The binder lies against a mostly greasy surface formed by two helices and nearby loops, bordered by charged side chains that offer places for pairing. The target is a response regulatory domain-containing protein from Arcobacteraceae; such domains typically act in bacterial signalling, where phosphorylation of an aspartate switches them.

Target sequence: MLDKIKSELKKLDILIVEDGKDIINIMDRTFKMVVNNIALANDGVEALEHYKNKKPDLILTDLRMPHMDGVEFVKKLREEDLNTPIIVITAYEEDLEEEDRKLVNAIFSKPINFIALINKIDELI

The binder is a 77-residue minibinder. Structures and binding changes here are computed by a model; none has been measured.

Starting binder: MSDDLEILIYLVLKSFQRYLNLFWILKEAGDSEELREELRKKIEEAEKKFDFLFEKFERMEEEEEEEEEEEEEEEEQ

Structure prediction before any mutation:
Amino acid sequence: MLDKIKSELKKLDILIVEDGKDIINIMDRTFKMVVNNIALANDGVEALEHYKNKKPDLILTDLRMPHMDGVEFVKKLREEDLNTPIIVITAYEEDLEEEDRKLVNAIFSKPINFIALINKIDELI
Amino acid sequence: MSDDLEILIYLVLKSFQRYLNLFWILKEAGDSEELREELRKKIEEAEKKFDFLFEKFERMEEEEEEEEEEEEEEEEQ
């Protein structure tokens, strides 16, 4: 399993959308062990800018963020892109209404199982 | 990848998971200063473990890259 993670995931470019600066830096350090490149955004506005500059292979996003929250980000992205996998990581799954759940590929509750998250990423790519 | 490196990657990911989740719990913590101080202490312990394991991972990865380069040089002879 971990051998597969290094060989298959090392080619991925991932966009991470998280408003916590300390948390996003820790995620960056760790994901660089397993993927090719990480783009980091602190809200949905930055996330859309990164997406337009370079389309990622997969997106990890929180829901509660300033300026543009994750639900609004996902809806706006899906107006242009139906295929890029989106994984939501949230303490508040109820923030994503049932009809909006169709726009994302997986939802993980905080606190997360990171191994399970990595396995889900491998499944979706 | 060696079995030792694979195990170390797993340990780094598990230590990262604990560190990240404690950070999220502290961010959501209420007004109890006793609880927040205890969480900060646990976060500090988790950070040290993550840094130790991550540094060990970086060293082991560098060593495996050196071994691969040496093998390639021998094969080119």

Numbering runs along each chain. The binder's first helix supplies most of the interface. Its L13 and F16 meet target F114, its Y19, L20 and F23 lie along target I23, I26 and M27, and its W24 reaches I23, I89, K110 and I112. Polar contacts surround this core: binder Q17 and N21 hydrogen-bond to the backbone of target F114 and I112, and K27 forms a salt bridge with D19. From the second helix, F54 and F57 touch target M33, while F50 and D51 meet R29. In each round, mutations are made in the best design so far, the parent.

Round 1. Mutant F23N/W24Q; the target binding is predicted to be preserved, so the parent stays. In the parent, F23 touches target D22, I23 and I26, and W24 covers I23, I89, K110 and I112. N23 keeps only I23 and Q24 only K110. The contacts don't explain why so much lost aromatic surface costs so little, though F50 gains a contact with target I26.

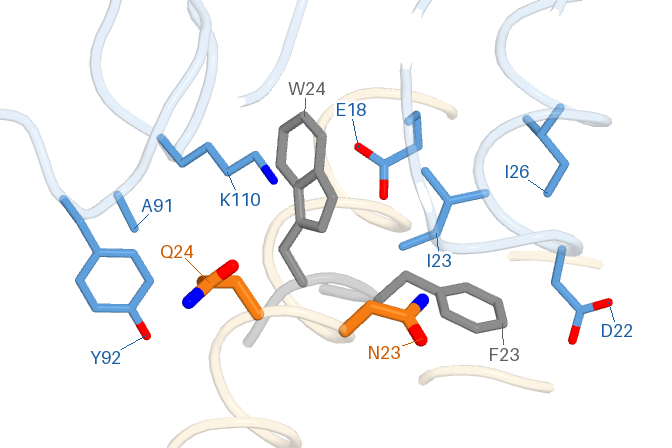
Binder mutations F23N and W24Q near target D22, I23, I26 and K110, with the old side chains gray, the new ones orange and the target's residues blue. Here and below, any dashes link polar atoms that lie close in one sampled model; the description keeps to bonds found in a majority of the models.

Round 2. Summary line: Y19S/D51I and predicted binding to the target. Direction: downward. The parent is kept. Y19 rests on target I26, and D51, on the second helix, pairs with R29. The model places neither new side chain with confidence. One likely factor is that isoleucine has no charge with which to answer R29, but the round cannot separate the two mutations.

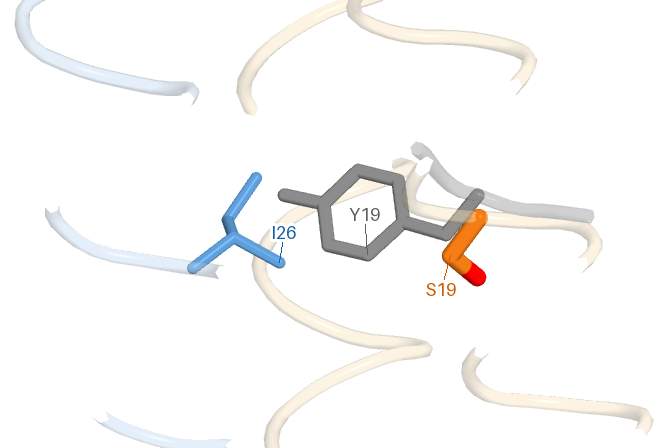
Binder mutation Y19S beside target I26.

Round 3. The modelled grip of the E6I/F16M/W24L/F57Y variant on the target loosens, and the parent remains. E6 hydrogen-bonds to the backbone of target L2, though it sits near the like-charged D3. F16 covers I26, M27, T30 and F114, W24 spans I23 to I112, and F57 meets M33. None of the replacements has a reliable modelled position, and with four changed at once the cause stays open.

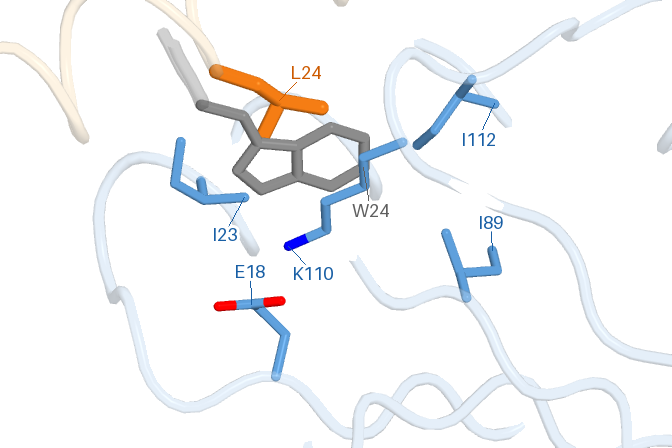
Binder mutation W24L near target E18, I23, I89, K110 and I112.

Round 4. The L20K/F23Y/K27Y variant — a predicted drop; it binds the target worse, and the parent holds. L20 lies on target I23 and M27, F23 on D22, I23 and I26, and K27 pairs with D19. The new contacts cannot be read with confidence. Lysine at position 20 probably suits this greasy patch poorly because it brings a charge, but tyrosine at 27 also gives up a salt bridge.

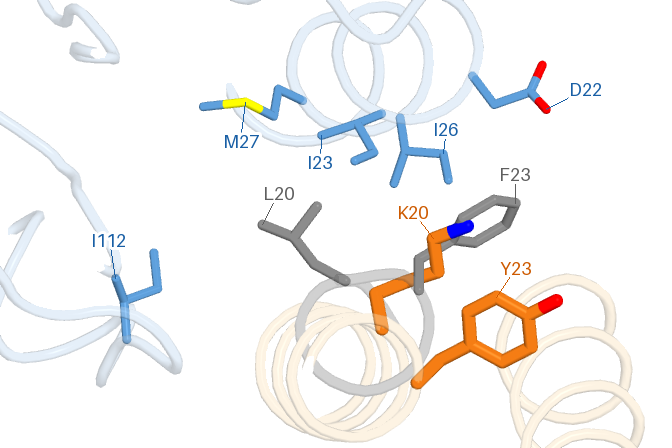
Binder mutations L20K and F23Y, laid onto the earlier design's pose, near target D22, I23, I26, M27 and I112.

Round 5. Q17Y/F54Y is evaluated for its effect on binding to the target, and the predicted call is unfavorable. The parent is unchanged. Q17 touches target N113 and F114 and hydrogen-bonds to the backbone of F114; F54 rests on M33. Tyrosine may simply be too bulky at position 17, but its placement is uncertain, and F54Y could share the blame.

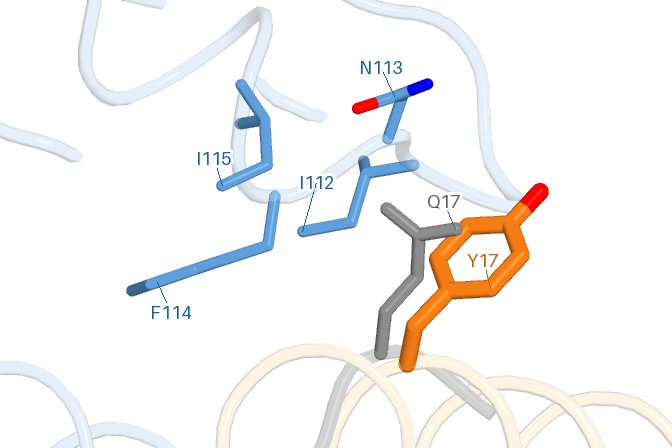
Binder mutation Q17Y near target I112, N113, F114 and I115.

Round 6. Mutant N21F/F50E; the target binding is predicted to be diminished, and the parent stands. N21 touches target P111 and hydrogen-bonds to the backbone of I112, while F50 lies against R29. Phenylalanine's side chain cannot make that hydrogen bond, which may contribute. The glutamate at 50 could in principle attract R29, yet no such contact is confidently modelled.

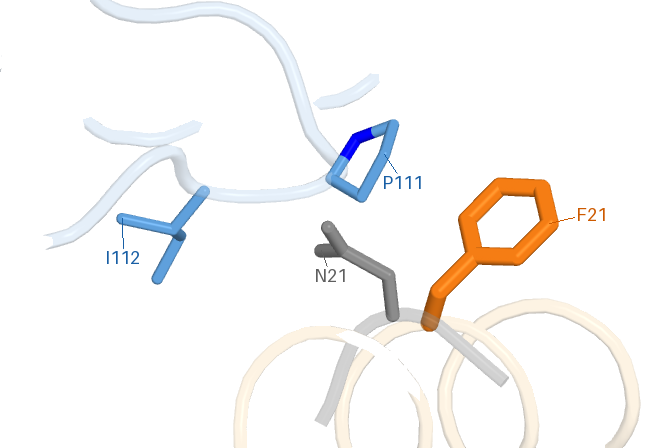
Binder mutation N21F near target P111 and I112.

Round 7. Summary line: I9V/L20F/N21P/F23I and predicted binding to the target. Direction: downward. The parent is retained. These positions meet target M33, the I23 and M27 patch, the P111 and I112 loop, and the D22 to I26 stretch, in that order. The variant's contacts are too uncertain to compare. Proline is a plausible culprit because it disrupts helices, and position 21 lies within one, but the other three mutations are not cleared.

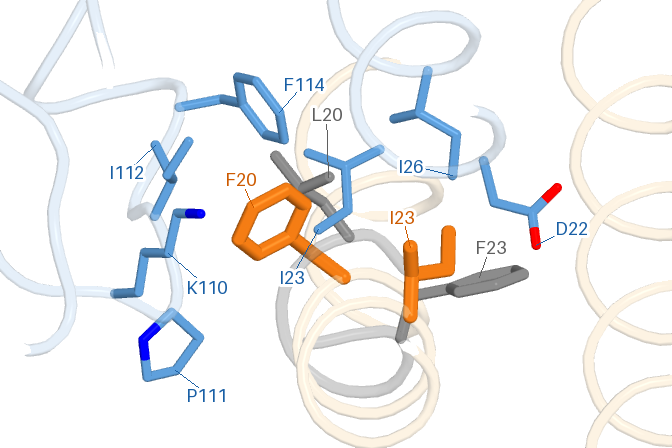
Binder mutations L20F and F23I near target D22, I23, I26, K110, P111, I112 and F114.

Round 8. The predicted grip of the Y19L/F23M variant on the target tightens, by a large margin. Both mutations carry forward in a new parent. L19 still covers target I26, and M23 still reaches D22, I23 and I26. Elsewhere, K27 adds a salt bridge with D62, F50 reaches I26 and F54 reaches R29, although L13 loses I115 and L20 loses I23. Leucine may suit I26 better than tyrosine because it is wholly nonpolar; the two mutations' shares are unknown.

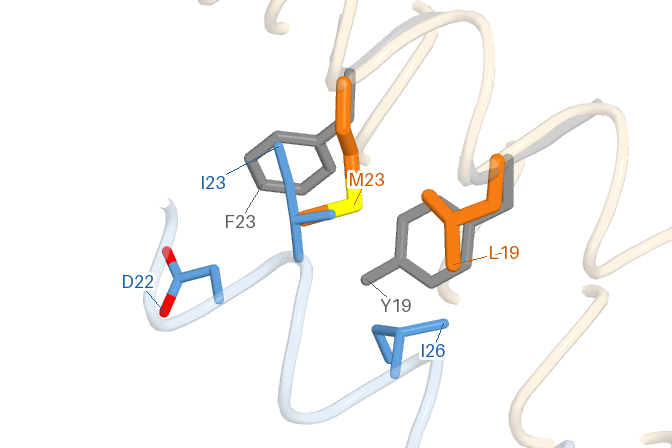
Binder mutations Y19L and F23M near target D22, I23 and I26.

Round 9. The E44F/K48E/F57Y variant — no predicted gain, no loss, so the parent continues. Positions 44 and 48 lie on the second helix without steady target contact before or after. Y57 keeps F57's contact with target M33. That unchanged contact fits the flat result and suggests that the added hydroxyl is tolerated here.

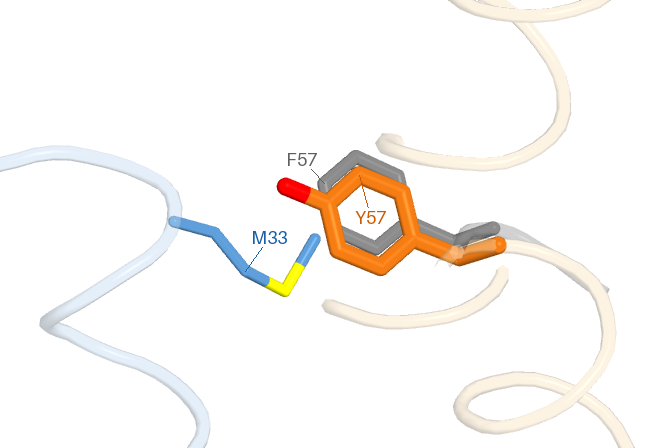
Binder mutation F57Y beside target M33.

Round 10. F16L/L19A/F54M is evaluated for its effect on binding to the target, and the predicted call is strongly unfavorable. The parent stays. F16 covers target I26, M27, T30 and F114, L19 covers I26, and F54 now touches both R29 and M33. No replacement is confidently placed. Alanine is probably too small to cover I26 as leucine does, but three mutations share this large loss.

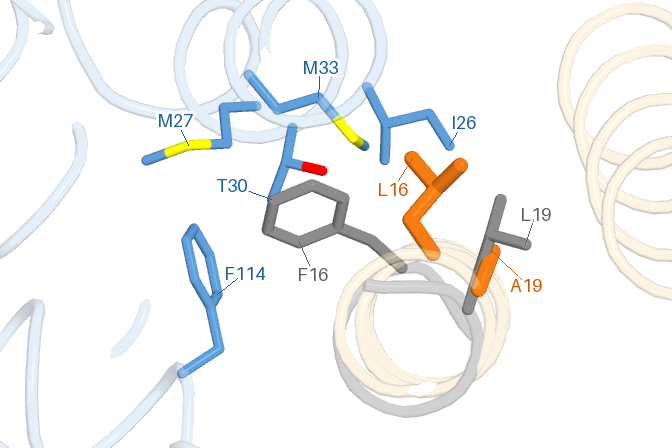
Binder mutations F16L and L19A near target I26, M27, T30, M33 and F114.

Round 11. Mutant K27E/E28L/D51Y; the target binding is predicted to be greatly diminished, and the parent is kept. K27 pairs with target E18, D19 and D62, while E28 pairs with K110 and touches Y92. E27 instead faces the like charge of E18, L28 keeps only Y92, and Y51 touches R29 without a salt bridge. The likely theme is lost charge pairing, though no single mutation can be held responsible.

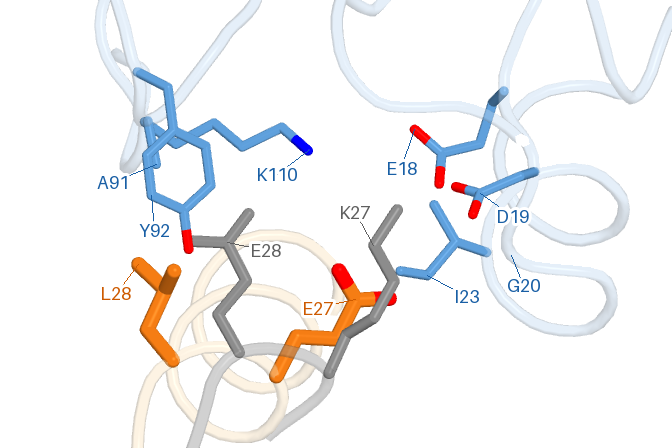
Binder mutations K27E and E28L near target E18, D19, G20, I23, Y92 and K110.

Round 12. Summary line: M1R/L13Y/N21V and predicted binding to the target. Direction: downward, steeply. The parent remains. Binder M1 touches target K6, but R1 has no steady contact. Y13 reaches T30, M33, F114 and I115, where L13 touches only F114. V21 stays on P111 but gives up the hydrogen bond to the backbone of I112, a plausible cost since valine's side chain is nonpolar. More contacts at 13 do not rescue the combination.

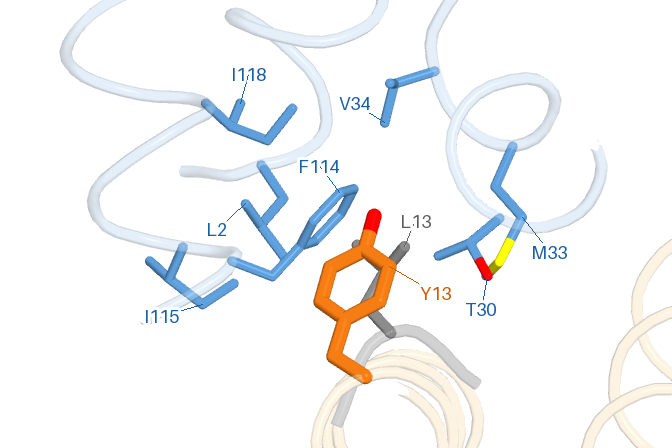
Binder mutation L13Y near target L2, T30, M33, V34, F114, I115 and I118.

Round 13. The predicted grip of the Y10Q/L19K variant on the target loosens severely, leaving the parent in place. Y10 has only a slight contact with target L2, and Q10 has none that lasts. K19 still touches I26, but F50 loses I26 and binder M1 loses K6. A charged lysine is probably a poor partner for isoleucine, even while touching it; Y10Q may also contribute.

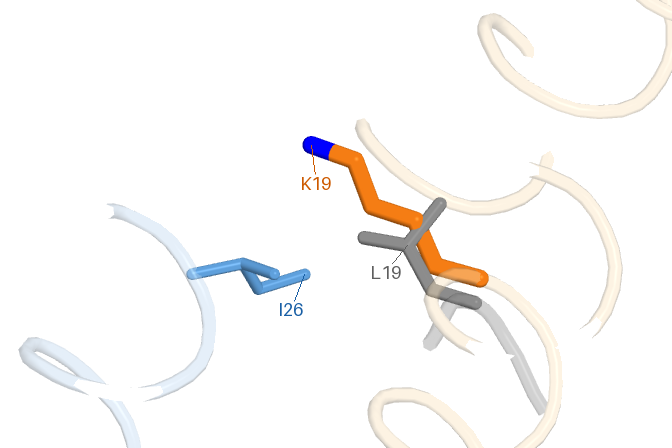
Binder mutation L19K beside target I26.

Round 14. The I9V/L19Q/N21Y variant — a large predicted drop; it binds the target much worse, and the parent holds. I9 rests on target M33, L19 on I26, and N21 on P111 with its hydrogen bond to the backbone of I112. The replacements' positions are unreliable. Glutamine's polarity is a likely handicap beside I26, but the loss belongs to the combination.

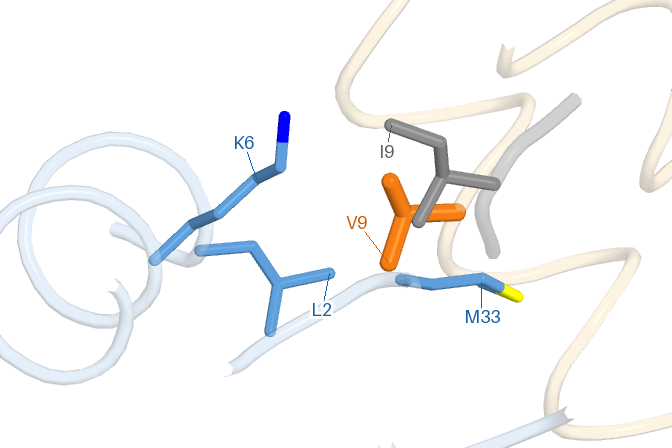
Binder mutation I9V near target L2, K6 and M33.

Round 15. F16T/L20I/K49I is evaluated for its effect on binding to the target, and the predicted call is favorable. All three mutations enter the new parent. T16 gives up I26 and M27 but keeps F114 and gains a hydrogen bond to T30. I20 touches I23, I26, M27 and F114, where L20 has only M27. Position 49 stays clear of the target. Broader greasy contact from I20 may help, though its share cannot be separated from T16's.

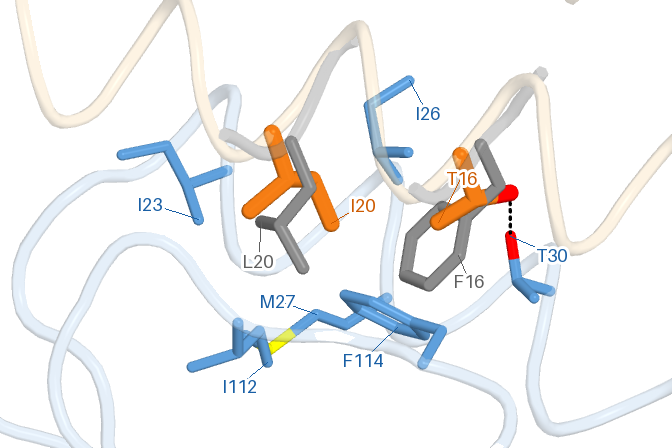
Binder mutations F16T and L20I near target I23, I26, M27, T30, I112 and F114.

Round 16. Mutant L13F/I20V/E37R/F57Y; the target binding is predicted to be enhanced, and all four mutations carry forward. L13 touches target M33, I115 and I118; F13 reaches T30, F31, M33, V34, F114 and I118. V20 narrows its contacts to I26 and F114, Y57 keeps M33, and position 37 has no steady contact. The larger, wholly nonpolar ring at 13 may drive the gain, but the round does not isolate it.

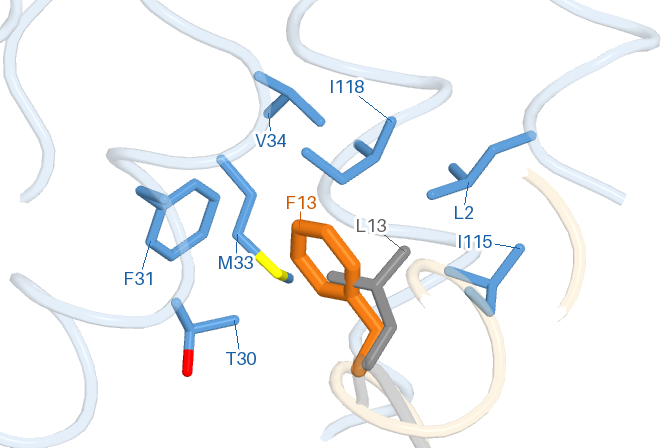
Binder mutation L13F near target L2, T30, F31, M33, V34, I115 and I118.

Round 17. Summary line: F13D/F50Y and predicted binding to the target. Direction: downward. The parent is unchanged. D13 hydrogen-bonds to the backbone of target F114 and touches F114 and I115, but gives up F13's other partners. Y50 keeps I26 and R29 and adds a hydrogen bond to T30. A charged aspartate in a greasy setting is the likelier weakness, though F50Y is not excluded.

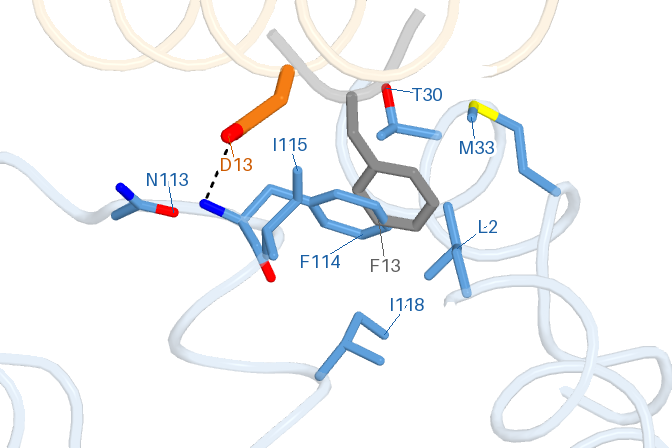
Binder mutation F13D near target L2, T30, M33, N113, F114, I115 and I118.

Round 18. The predicted grip of the E6H/I9W/W24L/K27H variant on the target loosens greatly, and the parent stands. H6 hydrogen-bonds to target D3, and W9 adds V34 and I118 to L2 and M33. Against that, L24 loses W24's hydrogen bond to E18 and its contacts with I89 and F114, while H27 swaps salt bridges with E18 and D19 for a hydrogen bond to D22. The lost charge pairing may outweigh the gains, but four mutations are entangled.

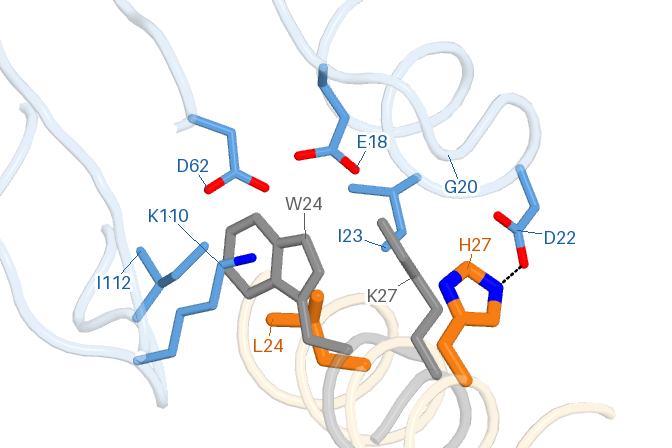
Binder mutations W24L and K27H near target E18, G20, D22, I23, D62, K110 and I112.

Round 19. The I9M/Q17E variant — no predicted gain, no loss; the parent is kept. M9 retains target L2 and M33 and adds K6 and V34. E17 holds the same contacts as Q17, including the hydrogen bond to the backbone of F114. Such close replacement of the old contacts fits the unchanged prediction.

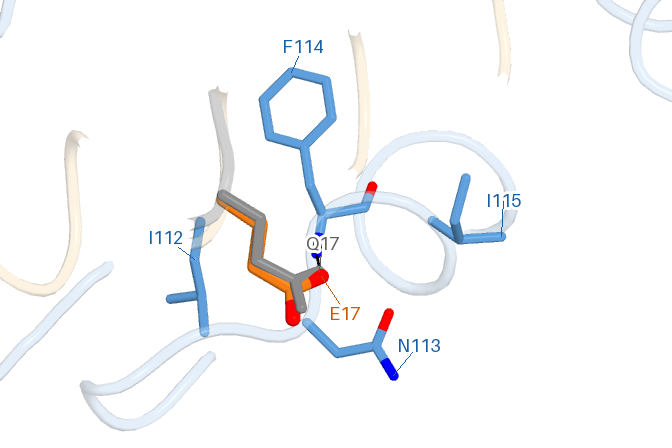
Binder mutation Q17E near target I112, N113, F114 and I115.

The overall best is therefore the parent formed in round 16, which is predicted to bind far better than the starting design.

Best binder: MSDDLEILIYLVFKSTQRLVNLMWILKEAGDSEELRRELRKKIEEAEKIFDFLFEKYERMEEEEEEEEEEEEEEEEQ

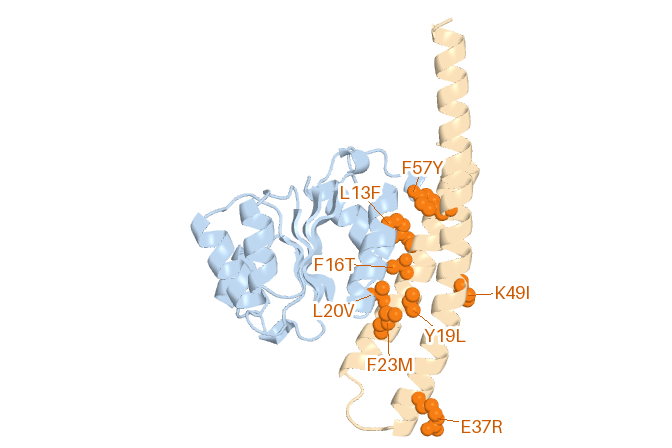
The whole final complex, with the target pale blue, the binder pale orange and the side chains that differ from the start shown as orange spheres.

What the predictions favor is a first helix with a greasy face and polar edges. Position 19 wants a nonpolar side chain of leucine's size against target I26; the combinations that place serine, alanine, lysine or glutamine there all fare worse. Position 13 favors phenylalanine among T30, M33 and F114, while the combinations with tyrosine or aspartate lose. At 20, isoleucine and valine appear in gains, and lysine and phenylalanine in losses. Position 16 accepts threonine, which can hydrogen-bond to T30, so a large greasy group is not required there. Position 23 does well with methionine, but its tolerance of asparagine warns against a strict rule.

Around that core, the safest course is to keep N21 for the backbone of I112, a lysine at 27 for E18 and D19, and D51 for R29. Every combination that changes one of these is predicted to be worse, though none tests the residue alone. At 17, glutamine or glutamate can serve the backbone of F114, while tyrosine is doubtful. On the second helix, F50 and F54 are best left alone, and either phenylalanine or tyrosine suits 57 beside M33. W24 makes many contacts, yet its exchange for glutamine in round 1 is neutral, so its importance remains unsettled. The main things to avoid are charge or small polar groups against I26, like charges facing E18, and proline within the helix. Counting contacts is not enough: several losing variants gain some.